The target is an alpha-E domain-containing protein from an unclassified Phenylobacterium, possibly a single domain of the full protein. Its binding site is a largely helical surface with an adjoining loop, and the binder is a 73-residue miniprotein.

Target sequence: MHLFKGAADATMSHGEGWRFLLLGVYLERAQLIGSLLEVCFGDGRKRAISDHFALTNVLRMSCALEPYLRAYTAEMQPRYILQFLMLDEDFPRSMRFCTAQMESHLRAISRRAAMSAAAGPERIAGRLAARLQYADLDELEAQGPSAFLSTVLDECAAIHRAAYETFVAYPLEERLPA

Starting binder: RRLTLPEAIARAREEQGPRAFGIGIEFFFGALARFRIDEETMERSVRELSRELGLSEELVEELVEAVREERRR

Backbone model:
């Protein structure tokens, strides 16, 4: 079995190290936001969903209260929170923004590494970003968002495992097939 | 009191509390330990990370040293 010195031979420029940091930042942020929304909108939380205090706390824990109030005035509505924290294209703490950033950084890392092993996490991230980009809020509200959020969180965990195994765990030459 | 790289990462994650930086720190320091990077660029990268995360100066110095030790392997 012969191993190549793929990513281990890559030289990290100043900007490339930050792509790994940002990949992890957006991944963890998507997981946090998704988990908070799952708690807030789960089947056993119908009264909490209509509770102004609970909705405000989700926004506070997401560090999104002030930006939300600026975009939606003072109305605390479940639909607006889903739009803002899950599907907003431009809000840096929305799940859609985070998953698009994860895909972007993985794509850049994959091009630098020139390795098929790096394509795995990029492919999962591409599917996830598309899932958020094309989600239909009316359908999510009608069915309840819990199953959708669970799927998104599972895909985030898969990206985490794949990226950790590709870039972080023991030297890539020991993990790559010949 | 020098921390290993894994210990320094764990402490940095604890200092961030509810912030979503644990995985980012893990990926960043993993990459710094594995990729070719000159010492000056490595130190600057750790300092920039510290500014973004608000880490204590004591922890910053421990992180730089932990990365140096890991790179010598």
């Amino acid at each position: 079995m012969h191993l190549f010195k793929g990513a281990a031979d890559a030289t990290m420029s100043h900007g490339e190290g930050w792509r790994f940091l940002l990949l992890g930042v957006y991944l963890e942020r998507a997981q946090l936001i998704g988990s908070l929304l799952e708690v807030c909108f789960g089947d056993g939380r119908k009264r909490a969903i209509s509770d102004h205090f609970a909705l405000t706390n989700v926004l506070r824990m997401s560090c999104a209260l002030e930006p939300y109030l600026r975009a939606y005035t003072a109305e605390m509505q479940p639909r607006y929170i889903l739009q803002f924290l899950m599907l907003d294209e431009d809000f840096p703490r929305s799940m859609r923004f985070c998953t698009a950033q994860m895909e972007s950084h993985l794509r850049a890392i994959s091009r630098r590494a020139a390795m098929s092993a790096a394509a795995g996490p990029e492919r999962i991230a591409g599917r996830l970003a598309a899932r958020l980009q094309y989600a239909d809020l009316d359908e999510l509200e009608a069915q309840g968002p819990s199953a959708f959020l669970s799927t998104v969180l599972d895909e985030c965990a898969a990206i985490h495992r794949a990226a950790y195994e590709t870039f972080v765990a023991y030297p890539l030459e020991e993990r790559l097939p010949a | 009191r020098r921390l290993t790289l894994p210990e320094a990462i764990a402490r940095a994650r604890e200092e961030q509390g509810p912030r979503a930086f644990g995985i980012g720190i893990e990926f960043f320091f993993g990459a710094l330990a594995r990729f070719r990077i000159d010492e000056e660029t490595m130190e600057r990268s750790v300092r920039e990370l510290s500014r973004e995360l608000g880490l204590s100066e004591e922890l910053v110095e421990e992180l730089v040293e932990a990365v140096r030790e890991e790179r010598r392997r």

All structures and binding effects described here are predicted, not measured. Substitutions are always in the binder, and each mutant is built on and compared with the working design, the best one so far.

F21R replaces a loop phenylalanine that rests against target V25. The mutant outperforms the starting binder in silico and becomes the working design. Arginine keeps the V25 contact while the binder shifts its pose. Its positive charge may suit a position near the acidic target E28, although no salt bridge appears.

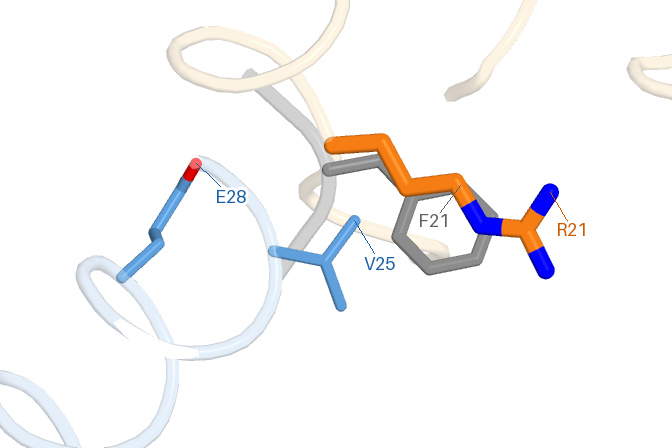
F21R is shown near target V25 and E28, with the old side chain in gray, the new one in orange and target residues in blue. The close-ups each come from a single predicted structure, whose polar contacts are dashed; the discussion ignores those that don't recur across predictions.

The next mutant combines G24P, A31V and S45V. Binder G24 grazes target F20, L21, G24 and V25, binder A31 lies against target F20, and binder S45 brushes target H14. Computed binding goes down sharply, and no reliable pose emerges. Proline could distort helix 2, or valine could crowd a close fit, but the effects cannot be separated.

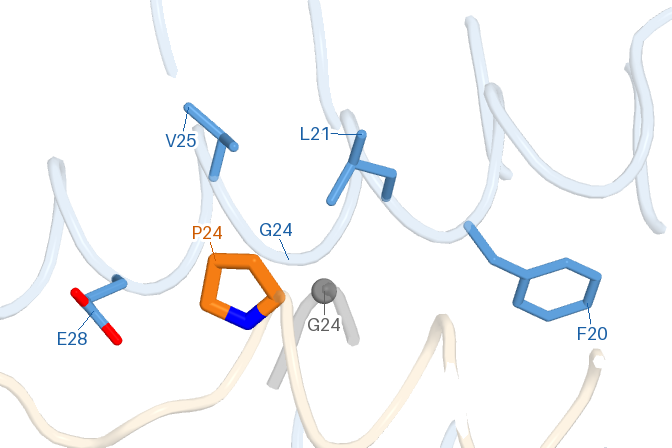
G24P is shown with target F20, L21, G24, V25 and E28.

I23P, E26A and R44E are made together. Binder I23 contacts target G24, E28 and H160 and hydrogen-bonds to E28 through its backbone, while E26 meets target Y164 and R44 skims target H14. This mutant ranks far lower and cannot be placed with confidence. Proline has no amide hydrogen to donate to E28, a plausible cause, though the other substitutions may contribute.

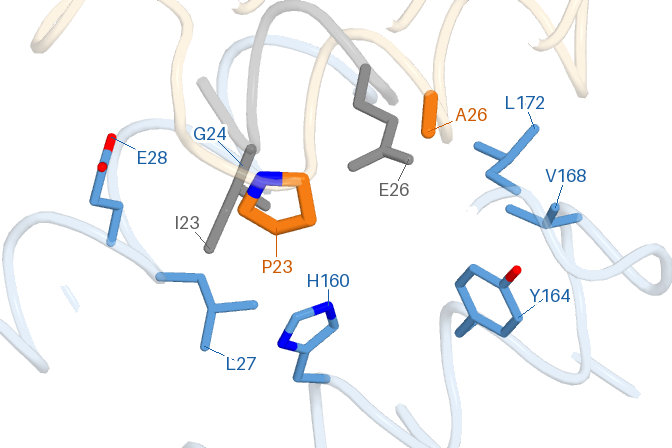
I23P and E26A are shown with target G24, L27, E28, H160 and Y164.

F35N removes a loop aromatic that touches target A7, A10, M12 and F20. Predicted affinity increases, and the substitution is carried forward. Asparagine retains only the M12 contact, but binder R34 gains a hydrogen bond to the backbone of target A169, and binder L49 meets target W18. The smaller residue may let its neighbors settle more favorably.

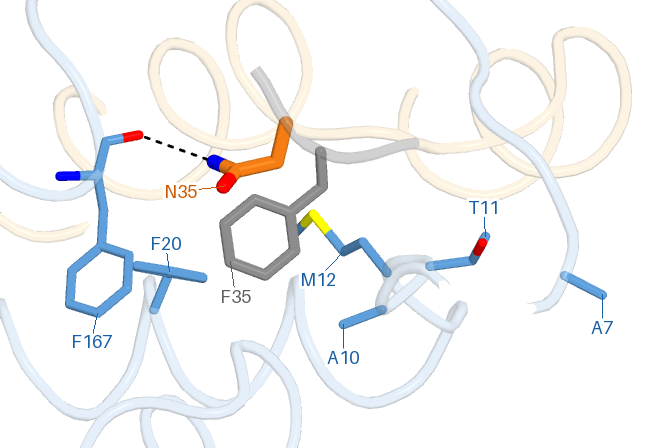
F35N is shown with target A7, A10, M12 and F20.

I23N changes only the isoleucine that lies across target G24, L27, E28 and H160. It is predicted to impair binding severely, leaving no dependable pose. Asparagine is similar in size and can still donate a backbone hydrogen bond, so the loss probably reflects a need for a nonpolar side chain on this patch.

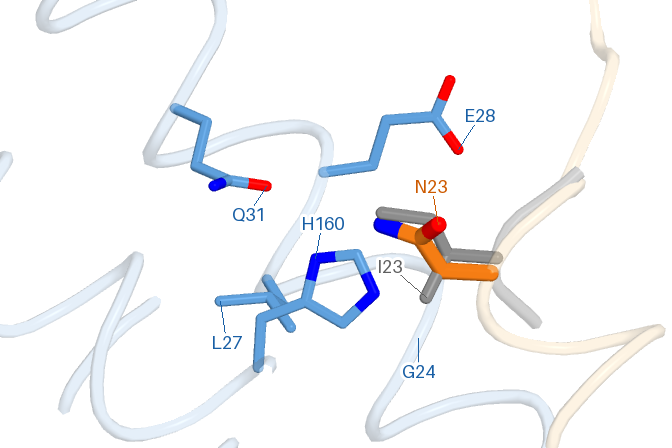
I23N is shown with target G24, L27, E28 and H160.

E48S shortens a helix 3 glutamate that hydrogen-bonds to target H14. Computed binding is essentially unchanged, and the working design keeps E48. Serine hardly reaches the histidine, which suggests that this hydrogen bond contributes little.

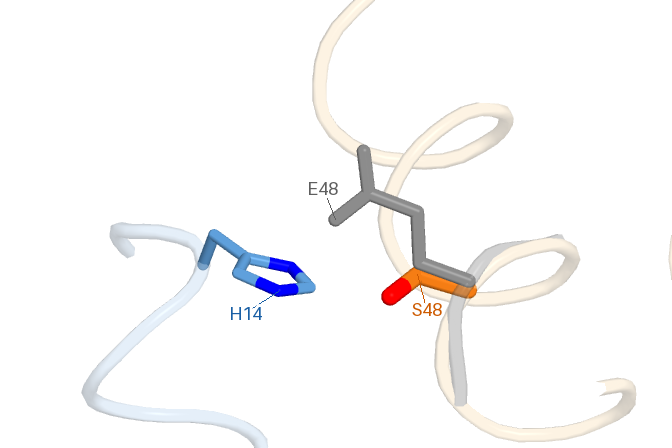
E48S is shown beside target H14.

A33G removes a methyl group that only brushes target Y170. The mutant underperforms by a wide margin in silico. Glycine makes no stable target contact, but so slight a loss hardly explains the result. More likely, its flexibility destabilizes helix 2, which carries much of the interface.

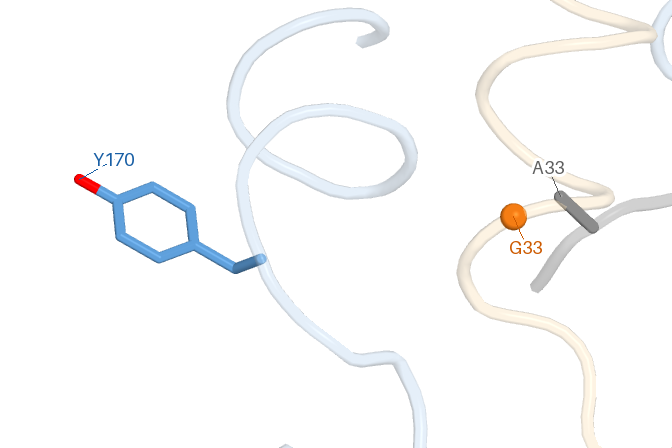
A33G is shown beside target Y170.

In the mutant with A20M, G22A and A31K, the original A20 touches target E28, G22 hydrogen-bonds to E28 through its backbone, and A31 touches target F20. Predicted affinity decreases steeply. These contacts all persist, and methionine also reaches target L32, but the pose shifts. A long, charged lysine may fit poorly against target F20, or the loop may need glycine's flexibility; neither idea is tested alone.

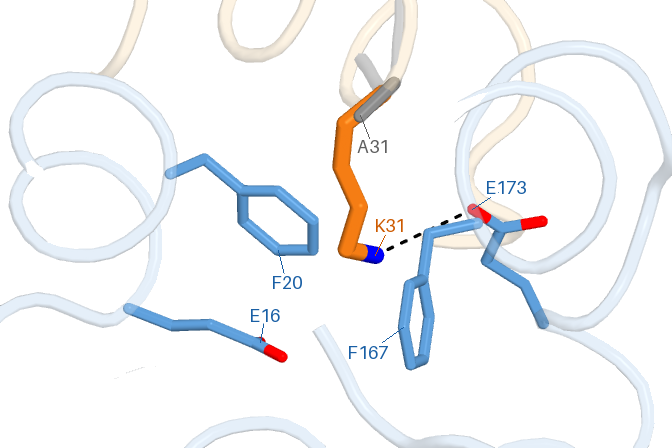
A31K is shown with target E16, F20, F167 and E173, with the old binder superimposed on the new pose.

L32M, T41I and L49A alter residues that contact, respectively, target M12, target H14, and target W18 and L21. The combination ranks higher, and all three enter the working design. M32 and I41 keep their predecessors' partners, while A49 stays on W18 but loses L21. Flexible methionine and nonpolar isoleucine may fit their partners better, and alanine favors a helix, but no single substitution can be credited.

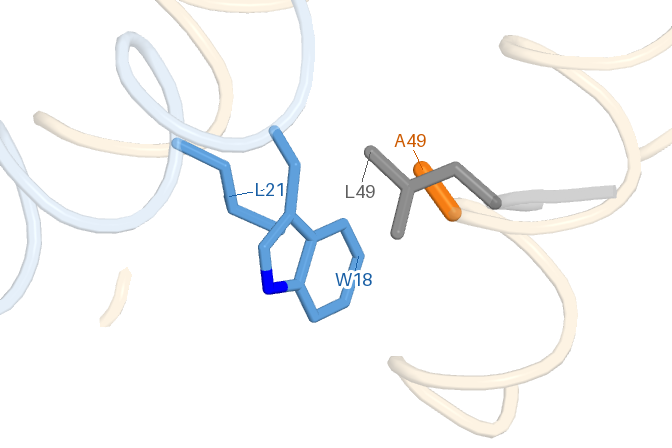
L49A is shown with target W18 and L21.

F28G is paired with D38L. Binder F28 covers target G17 and L21, whereas D38 only grazes target T11. Computed binding falls a long way, with no trustworthy pose. Losing the ring probably leaves a gap over G17 and loosens helix 2, although D38L may share responsibility.

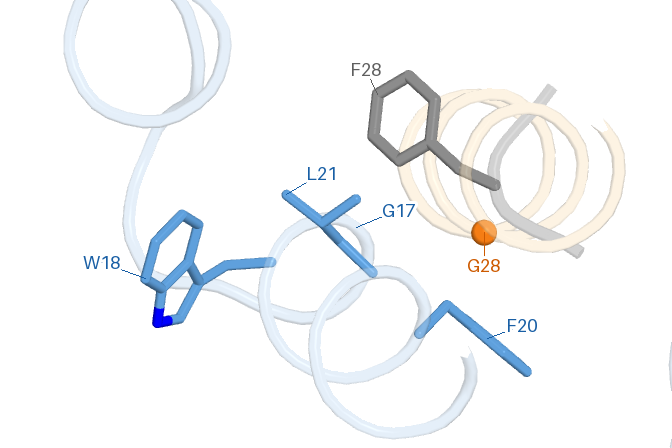
F28G is shown with target G17, W18, F20 and L21.

R36I changes a loop residue whose backbone hydrogen-bonds to the backbone of target M12. The mutant ranks much lower. Isoleucine holds no steady contact, binder N35 and I37 both lose M12, and N35 also loses a hydrogen bond to the backbone of target F167. A side chain branched close to the main chain may reshape the loop and so undo a bond it does not itself make.

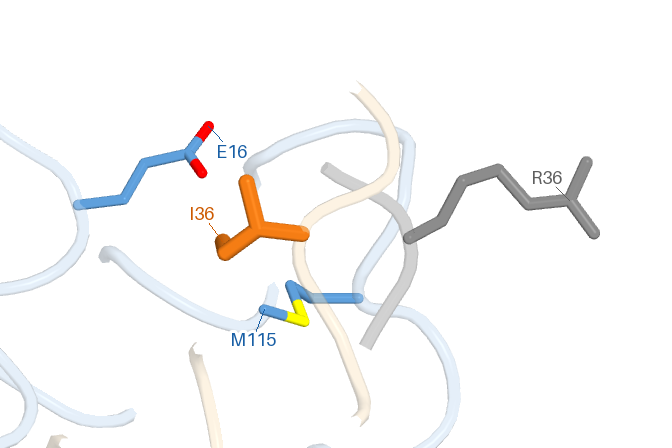
R36I is shown with target E16 and M115, with the old binder superimposed on the new pose.

R34N shortens an arginine that lies along target V168 and Y170. It performs about as well as the working design in silico and is not adopted. Asparagine hydrogen-bonds to the backbone of V168, and binder F27 gains a contact with the same valine, perhaps offsetting the lost packing.

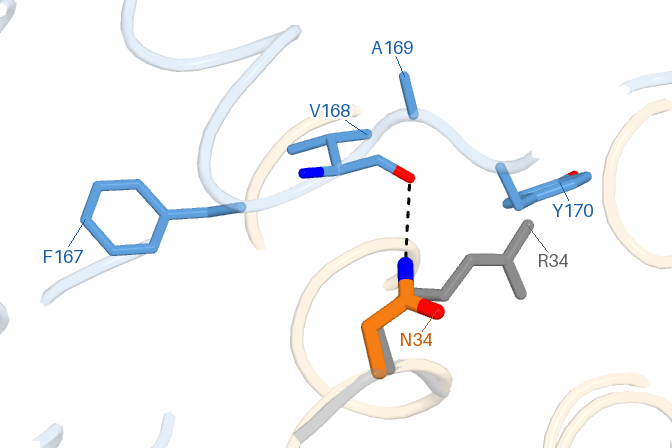
R34N is shown with target F167, V168, A169 and Y170, with the old binder superimposed on the new pose.

F28L puts an aliphatic side chain in place of the ring over target G17 and L21. Predicted affinity drops greatly. Leucine touches both residues, yet binder N35 and R36 lose target M12, and binder I41 loses target H14. As the F28G mutant also hints, hydrophobicity may be only part of the requirement: a broad, flat ring probably seats the binder over the space that a target glycine leaves open.

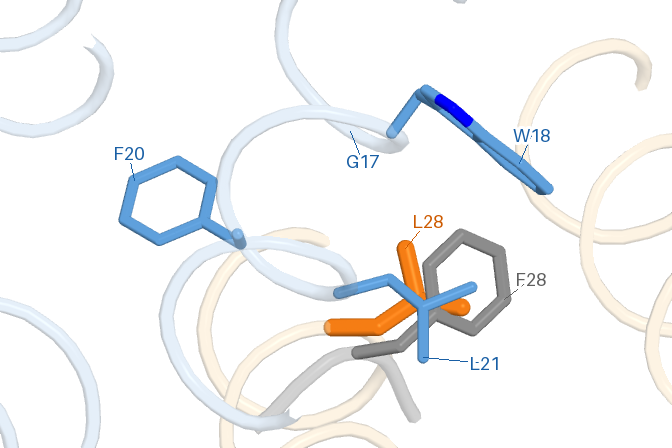
F28L is shown with target G17, W18, F20 and L21.

F27K comes with I41M. Binder F27 nestles among target F20, L23, G24, L27, H160, A163 and Y164, and binder I41 touches target H14. The pair is predicted to impair binding heavily, and the pose becomes uncertain. Burying a charge in this mostly nonpolar pocket is the likelier cause, though I41M is not tested separately.

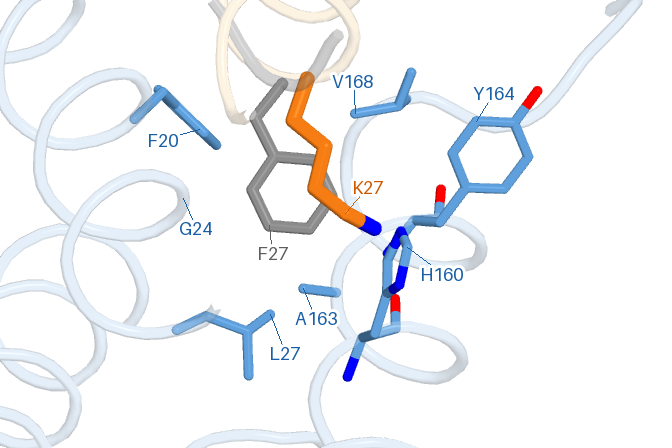
F27K is shown with target F20, G24, L27, H160, A163 and Y164, with the mutant superimposed on the earlier design's pose.

Another mutant carries F27Y, I37M and S45R. Binder F27 fills the same pocket, I37 rests on target M12, and S45 hydrogen-bonds to target H14. It underperforms badly in silico. Tyrosine adds a hydrogen bond to target H160 but loses Y164, and R45 bonds to the backbone of target M12. Meanwhile M37 has no steady contact, and binder N35 and R36 lose their hydrogen bonds to the target backbone. The new bonds apparently cannot compensate for a disturbed loop, but the damage cannot be assigned to one substitution.

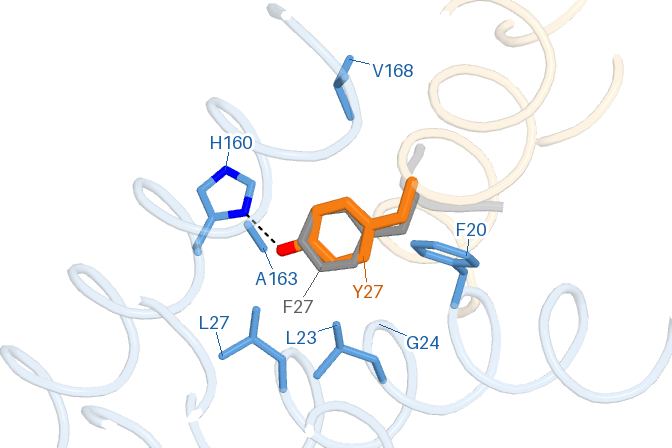
F27Y is shown with target F20, L23, G24, L27, H160 and A163.

A20S and I25A change a loop alanine that contacts target E28 and a helix 2 isoleucine that skims target L21. Computed binding goes up, and both substitutions are kept. The new residues touch those partners only lightly, but binder R21 now lies against target E28, bonds to it through its backbone, and hydrogen-bonds to target Q31. The benefit seems indirect, with one or both substitutions letting the loop reposition.

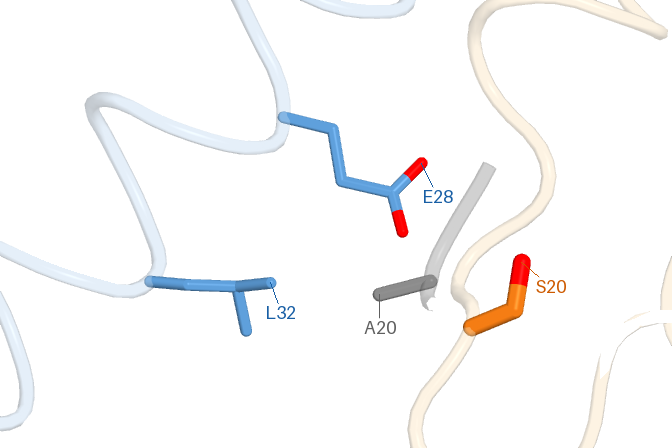
A20S is shown with target E28 and L32.

I37L moves the branch point of a loop side chain that rests on target M12. The mutant ranks far below the working design. Leucine leaves M12 and only grazes target H14, binder N35 and R36 also lose M12, and binder R34 loses target P171. Methionine at this position likewise lost contact, so isoleucine's particular shape probably helps hold the loop in place.

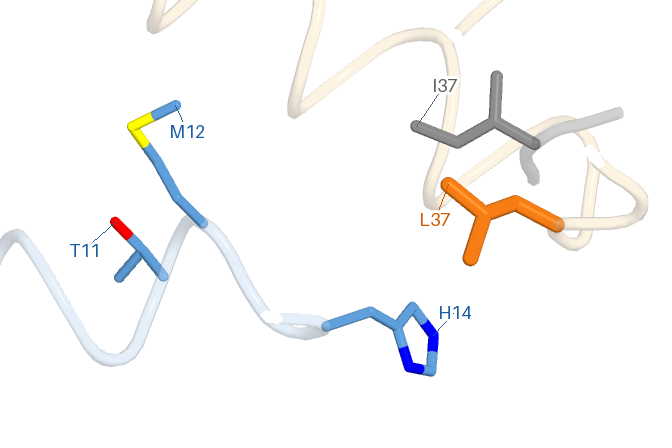
I37L is shown with target T11, M12 and H14.

The best design overall carries A20S, F21R, I25A, L32M, F35N, T41I and L49A. It ranks far higher than the starting binder, and its interface is predicted with confidence.

Final binder: RRLTLPEAIARAREEQGPRSRGIGAEFFFGAMARNRIDEEIMERSVREASRELGLSEELVEELVEAVREERRR

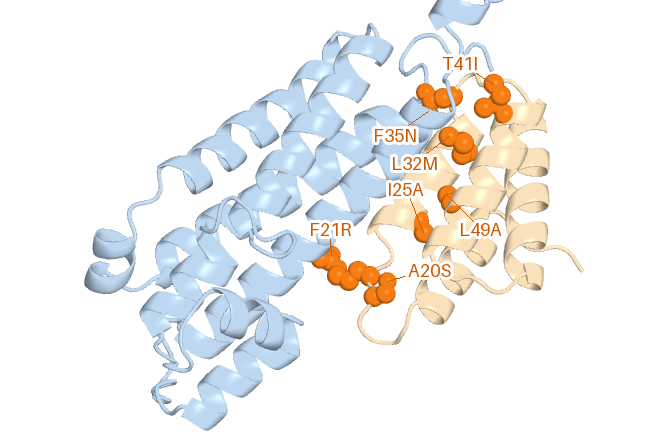
The final complex is shown with the target in pale blue, the binder in pale orange and the side chains that differ from the start as orange spheres.

The predictions favor a binder with a hydrophobic core on helix 2: isoleucine at 23 against target G24 and H160, phenylalanine at 27 in the pocket between target F20 and Y164, and phenylalanine at 28 over target G17 and L21. On one side, the backbone of binder residues 21 to 23 hydrogen-bonds to target E28, and arginine is preferred to phenylalanine at 21. On the other, binder N35, R36 and I37 hold target M12 through packing and a main-chain hydrogen bond. Helix 3 covers target H14 and W18, and binder positions 34 and 48 tolerate the shorter polar residues tried there.

The changes to avoid are asparagine at binder position 23, leucine at 28, glycine at 33, isoleucine at 36 and leucine at 37. Proline in helix 2, a charge or hydroxyl at 27 and larger residues at 31 also look unfavorable, though they appear only in combinations. For this target, predicted binding seems to depend more on preserving the core and the shape of its flanking loops than on adding contacts.